# Mutating a minibinder against an amino-acid acetyltransferase

The starting design was a 66-residue minibinder that laid its second strand alongside a strand of its target, an amino-acid acetyltransferase from Actinomycetes. All structures and binding outcomes here were computed, not measured.

Target sequence: MTRTIRDYTAADEASWLRCRVLSFLNTPYFDDVRQTKPEIPGLGFELVATDDSGAVLGVMDVTVDDDLATIDTVAVHPDHQHQGHGRALLAEAQARARALGLTTLDAWTRDLPDTLRWYRAMGFSESSHYLHVYANYYTEPGEPDRAIGSRRPGLKPMAAFLHASLDEEQQLRDEFTRIHVCRRFTQPL

Starting binder: VPAFSYLATFRPEGSPPRHPRGAYVMLRLDTPEELDEDEVIDLVVESGLDLEVDRDSVRVRRVPRR

A model of the two together, with the target as the first chain:
Amino acid sequence: MTRTIRDYTAADEASWLRCRVLSFLNTPYFDDVRQTKPEIPGLGFELVATDDSGAVLGVMDVTVDDDLATIDTVAVHPDHQHQGHGRALLAEAQARARALGLTTLDAWTRDLPDTLRWYRAMGFSESSHYLHVYANYYTEPGEPDRAIGSRRPGLKPMAAFLHASLDEEQQLRDEFTRIHVCRRFTQPL
Amino acid sequence: VPAFSYLATFRPEGSPPRHPRGAYVMLRLDTPEELDEDEVIDLVVESGLDLEVDRDSVRVRRVPRR
Repeated sequence: MTRTIRDYTAADEASWLRCRVLSFLNTPYFDDVRQTKPEIPGLGFELVATDDSGAVLGVMDVTVDDDLATIDTVAVHPDHQHQGHGRALLAEAQARARALGLTTLDAWTRDLPDTLRWYRAMGFSESSHYLHVYANYYTEPGEPDRAIGSRRPGLKPMAAFLHASLDEEQQLRDEFTRIHVCRRFTQPL
Repeated sequence: VPAFSYLATFRPEGSPPRHPRGAYVMLRLDTPEELDEDEVIDLVVESGLDLEVDRDSVRVRRVPRR
């Protein structure tokens, strides 16, 4: 089997969506499901790793802002992991980002041990972190009220997705059911 | 006796640095009288929440009464 790293095209969409959703299934992104491939906002590039049949084995969408390249999405099909597809996608992304004159490559990811090990093995260092906090009435009716504090009568908070400092992790885990640490990984280009 | 229901979502002011998922809050408002979109937005902005509301981010949808 020969792996190809190339630009995403519209013909890839069904295979791209399958690769992404399966890759996310057993991660903190399990509920991040798309029915169509989102276009990257603004400048950037969209890479796929494909087999001989054109099936998508891995994906990497990169956005560009100023001197910064950001990995918006990276996923490797779970049946094809540990075969170097993620490394190959990254190598191509680095080459393209350097050719554009960019100076920094970063990514944000929720904690998952294998994912954190991968970023560190690829030469990234953690440069920032914070919390993603979910509040959901149907998980526990009190969560949304705890998230927003006071409110006028007649408004019923049903859900919130909020950011918070990692310094508050223990207190927030006592109050909310679903919290993820989100880490920024950065490398110089 | 409320006869009309709305869902409103908004983004809190002062959101953290760039991130693929922006913060949001979802509120339900049940009212005895029908409101237009601007009236619902005004109520959300004037809600007394501890979070500051980004008015331009407010999106309103009328939903079935429960």

Binder residues Tyr24, Met26 and Arg28 made backbone hydrogen bonds along target residues 156–161, while the binder's Val25, Leu27 and Leu29 rested on the target's Ile148, Pro157 and Leu155, respectively. On one flank, binder His19 sat among aromatic rings and binder Arg21 formed a salt bridge with target Asp32. On the other, binder residues 47–51 met the stretch around target Ile148.

Each round mutated the parent sequence, meaning the best design so far. All mutations are in the binder, and residues numbered above 66 belong to the target.

Round 1. D50Y replaced a loop aspartate that hydrogen-bonded to Ser150. The mutant was predicted to bind about as strongly as the parent sequence, which stayed in place. Tyr50 lay against Ile148 and Gly149 and made a backbone hydrogen bond with Ile148, apparently an even trade for the bond it lost.

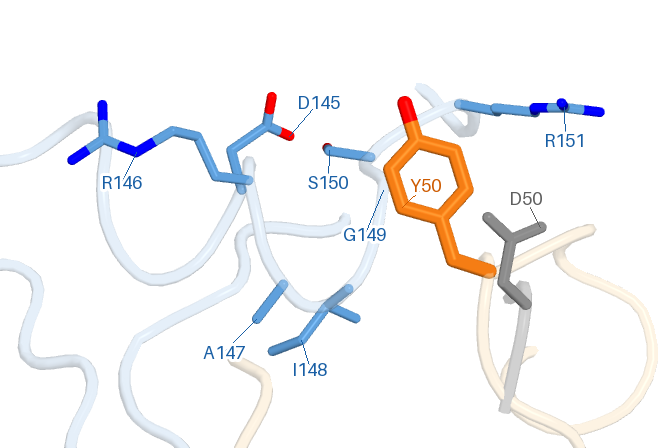
D50Y beside target Ile148, Gly149 and Ser150, with the old side chain gray, the new one orange and target residues blue. Only one of the repeated predictions is pictured each time, with dashes for its possible hydrogen bonds; the discussion ignores those that don't recur across predictions.

Round 2. L27V shortened a strand residue that rested on Pro157. It was predicted to benefit binding and was carried forward. Val27 touched both Leu155 and Pro157, and binder Leu43 and Leu49 gained contacts, although His19 lost its hydrogen bonds and binder Arg18 lost a salt bridge to target Asp65. Valine suits strands, and its compact shape may have let this side settle closer.

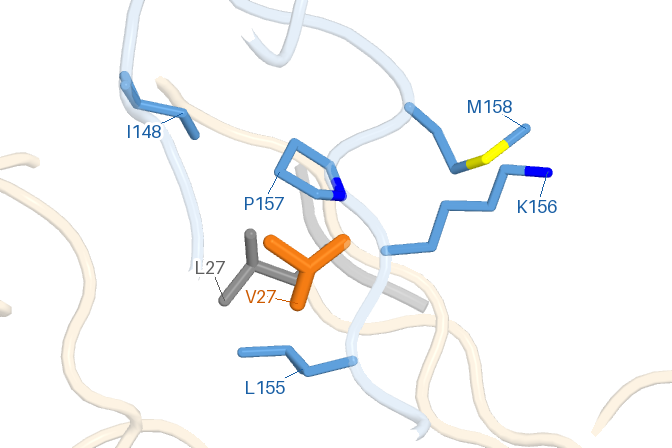
L27V beside target Leu155 and Pro157.

Round 3. Y24I changed the strand tyrosine that both paired with Phe161 and packed against it. This made a poorer binder in the prediction and was dropped. Ile24 kept the backbone bond but lost the packing, suggesting that the aromatic ring supplied a surface isoleucine could not.

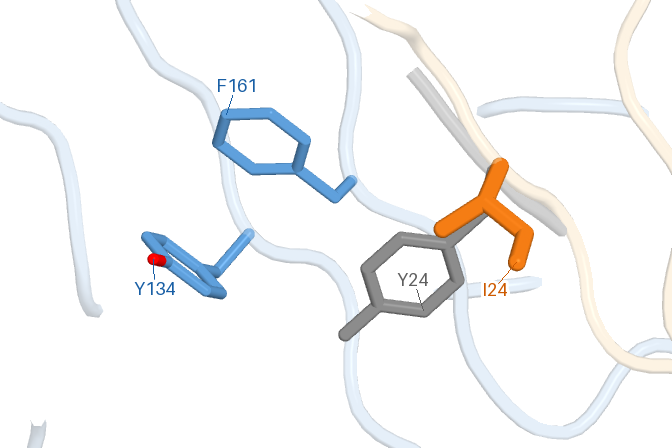
Y24I with target Tyr134 and Phe161.

Round 4. H19L replaced a loop histidine that by now had no steady target contact. The mutant was predicted to bind more strongly and became the parent sequence. Leu19 nestled against Trp108, Tyr130 and His163, and binder Pro20 joined it on the first two. This aromatic patch probably suited a nonpolar side chain that needed no hydrogen-bond partners.

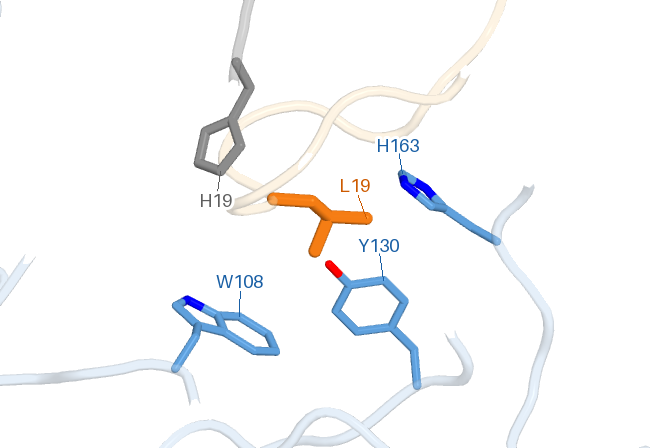
H19L with target Trp108, Tyr130 and His163, the old binder overlaid on the new pose.

Round 5. L49E put a charge on a loop position that packed against Ile148. It was predicted to be detrimental and was not kept. Glu49 left Ile148 and only grazed Arg152, while binder Asp30 lost its backbone bond to Gly154. Giving up nonpolar packing was the likely cost.

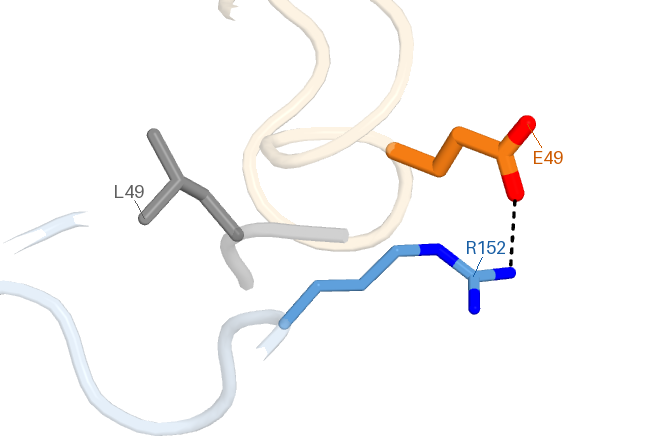
L49E near target Arg152, the old binder overlaid on the new pose.

Round 6. A23Y+L51W enlarged two loop residues, Ala23 against Leu162 and Leu51 against Ile148. The pair made a far poorer predicted binder and was discarded. Tyr23 added Phe161 and Trp51 added Leu162, but binder Pro20 left Trp108, and Arg21 lost target Tyr29 and Asp32. The bulk may have dislodged the loop before the strand, though neither mutation was tested alone.

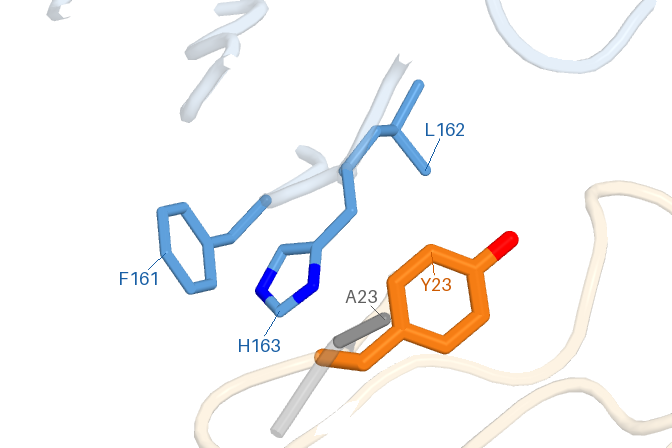
A23Y beside target Phe161, Leu162 and His163.

Round 7. A23L+V25A enlarged the alanine on Leu162 and trimmed the strand valine on Ile148. The mutant was predicted to bind far less strongly and was set aside. It could not be placed reliably on the target, so no contacts explain the result.

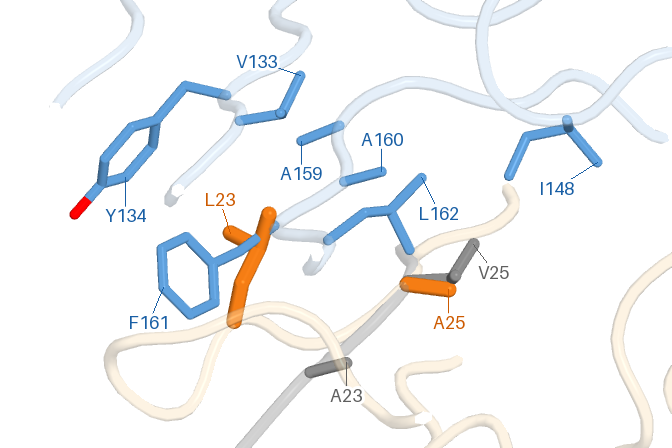
A23L+V25A laid onto the earlier design's pose, near target Ile148 and Leu162.

Round 8. A23V+V27L changed the same alanine and reverted the valine that touched Leu155 and Pro157. The combination was predicted to be highly detrimental and was dropped. Val23 touched Phe161, Leu162 and His163, but Leu27 lost Leu155, and binder Leu19 lost Trp108 and His163. Undoing round 2 probably contributed, which left the share due to Val23 uncertain.

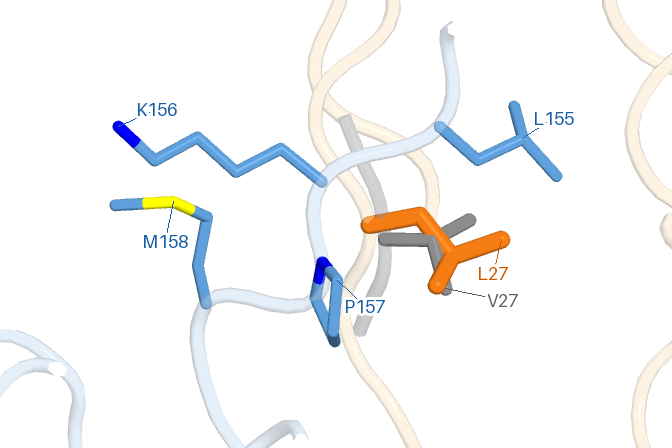
V27L beside target Leu155 and Pro157.

Round 9. L51D swapped a loop leucine on Ile148 for aspartate. It made a poorer predicted binder, so leucine stayed. Asp51 found no lasting partner, and binder Ala23 came away from Leu162. A short, charged side chain was presumably ill suited to covering isoleucine.

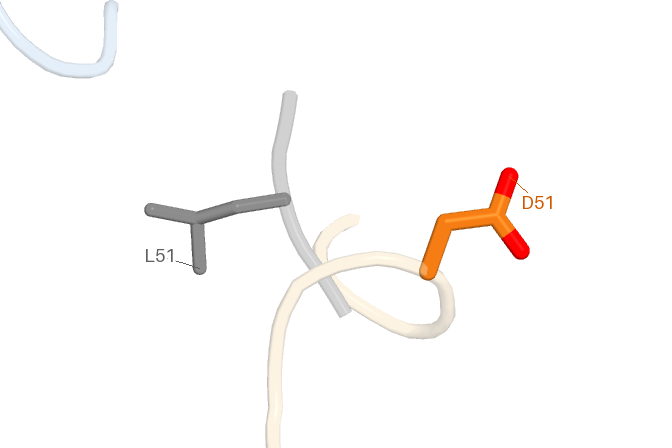
L51D, with the old binder overlaid on the new pose.

Round 10. L49S replaced the other loop leucine on Ile148 with a small polar residue. Predicted binding was weaker, and the parent sequence stood. Ser49 merely brushed Ile148 and Arg151, and binder Val27 lost Pro157. Together with round 5, this pointed to a need for nonpolar bulk here.

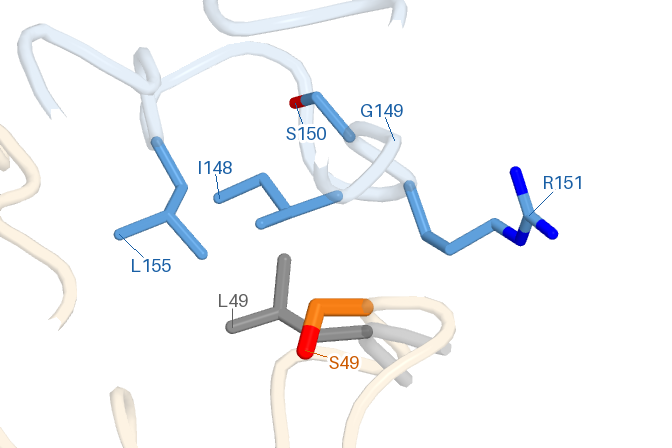
L49S near target Ile148, Arg151 and Leu155.

Round 11. G22P stiffened a loop position that lightly touched Phe161 and His163. It was predicted to be neutral and was not adopted. Pro22 kept the same faint contacts, suggesting that this position contributed little directly.

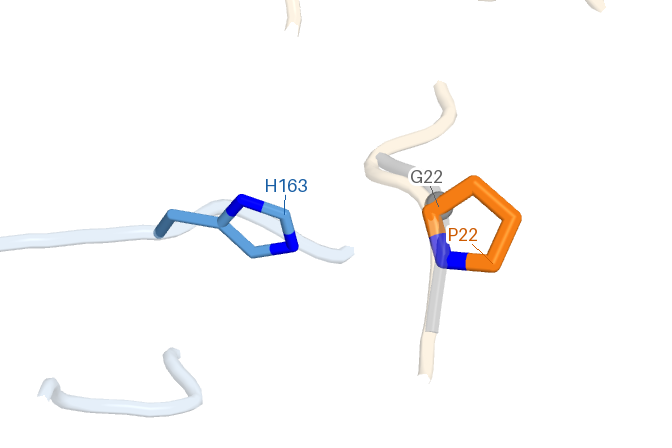
G22P near target His163.

Round 12. D30E+G48K changed a strand aspartate, backbone-bonded to Gly154, and a loop glycine that grazed Ser150. The pair made a poorer predicted binder and was rejected. Glu30 paired with Lys156 and touched Met158, while Lys48 paired with Ile148 and touched Gly149. The binder shifted and its Leu19 lost Trp108 and His163, which may have outweighed those gains.

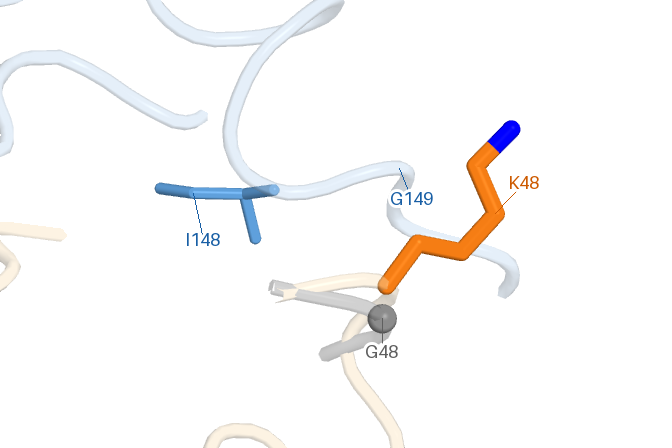
G48K with target Ile148 and Gly149, the old binder overlaid on the new pose.

Round 13. G48V gave the glycine near Ser150 a branched side chain. The mutant was predicted to bind about as strongly, leaving the parent sequence unchanged. Val48 packed against Leu155 and its neighbors gained backbone bonds, perhaps offset by the loss of the bond between binder Asp30 and Gly154.

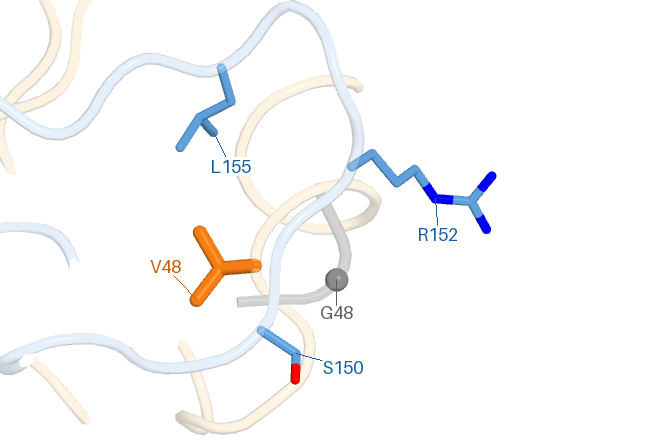
G48V with target Ser150, Arg152 and Leu155.

Round 14. G22S revisited the glycine that skimmed Phe161 and His163. The predicted effect was neutral, and glycine remained. Like proline, serine hardly engaged either residue, consistent with a tolerant position.

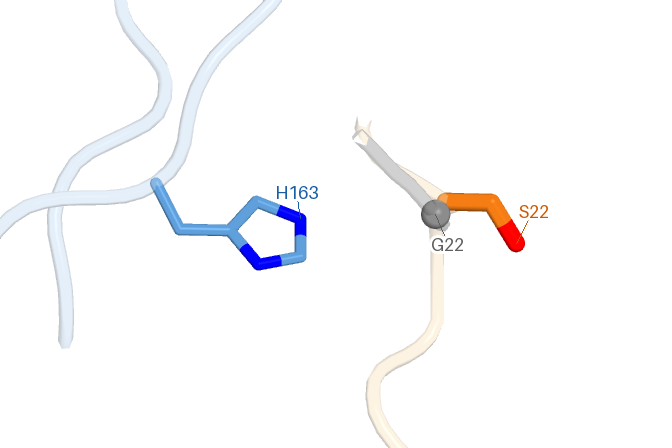
G22S near target His163.

Round 15. G48V+D50K changed the glycine near Ser150 and the loop aspartate, which now rested on Gly149. The pair made a better predicted binder, and both were kept. Val48 and Lys50 packed against Ile148, and Lys50 hydrogen-bonded to the backbones of Arg146 and Ile148. Binder Leu49 added backbone bonds with Ile148 and Gly149. Since G48V alone had been neutral, the lysine appeared to matter, perhaps by reaching an exposed carbonyl at the end of the target helix. Whether it needed Val48 was not tested.

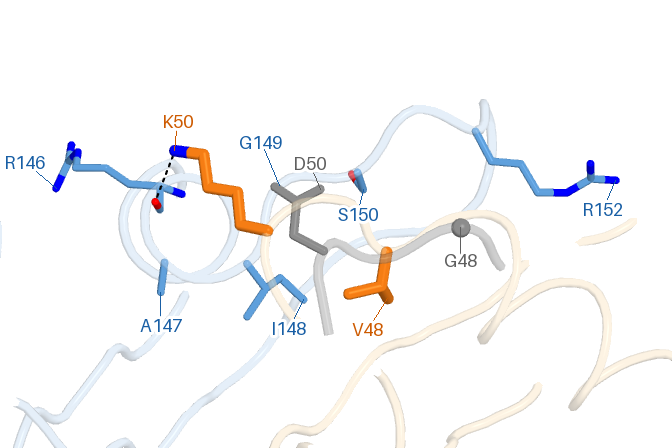
G48V+D50K beside target Arg146, Ile148 and Gly149.

Round 16. G22E+L29Y altered the glycine near Phe161 and His163 and the strand leucine on Leu155. The mutant was predicted to bind less strongly and was dropped. Glu22 stayed peripheral and Tyr29 added Gly154, but binder Ala23 lost Leu162 and His163, and Val27 lost Pro157. Either mutation could have disturbed the seating of the strand.

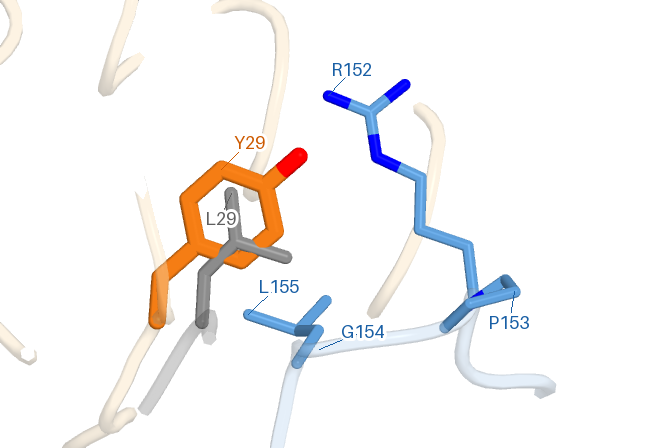
L29Y beside target Gly154 and Leu155.

The best design came from round 15 and carried H19L+L27V+G48V+D50K. It was predicted to bind far better than the start, with a confidently modelled interface.

Final binder: VPAFSYLATFRPEGSPPRLPRGAYVMVRLDTPEELDEDEVIDLVVESVLKLEVDRDSVRVRRVPRR

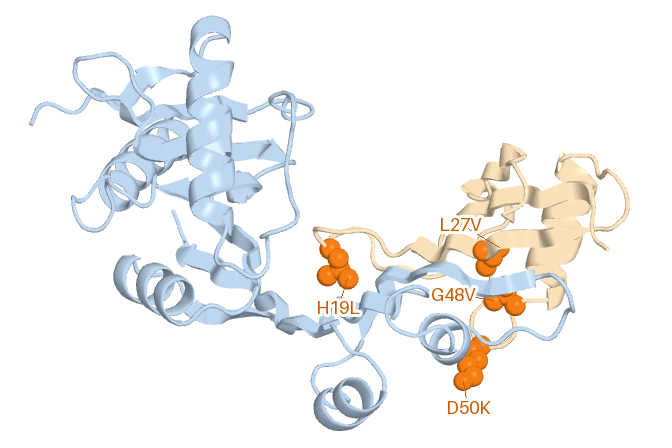
The final complex, with the target pale blue, the binder pale orange and side chains that differ from the start as orange spheres.

Against this target, the predictions favored a binder strand, residues 24–30, paired with the target backbone from Gly154 to Phe161. It did best with an aromatic ring at 24 and a compact valine at 27, alongside nonpolar Val25 and Leu29. In the preceding loop, the favored arrangement put leucine at 19 against the aromatic patch and retained the salt bridge from Arg21 to target Asp32, while position 22 tolerated proline or serine. Around target Ile148, the predictions favored leucines at 49 and 51, with Val48 and Lys50 together.

They disfavored polar or acidic replacements for those two leucines. Enlarging Ala23 also looked risky, since every such design fared far worse, although each carried a second mutation. New local contacts often failed to improve predicted binding when the binder's loop at 19–23 lost its own.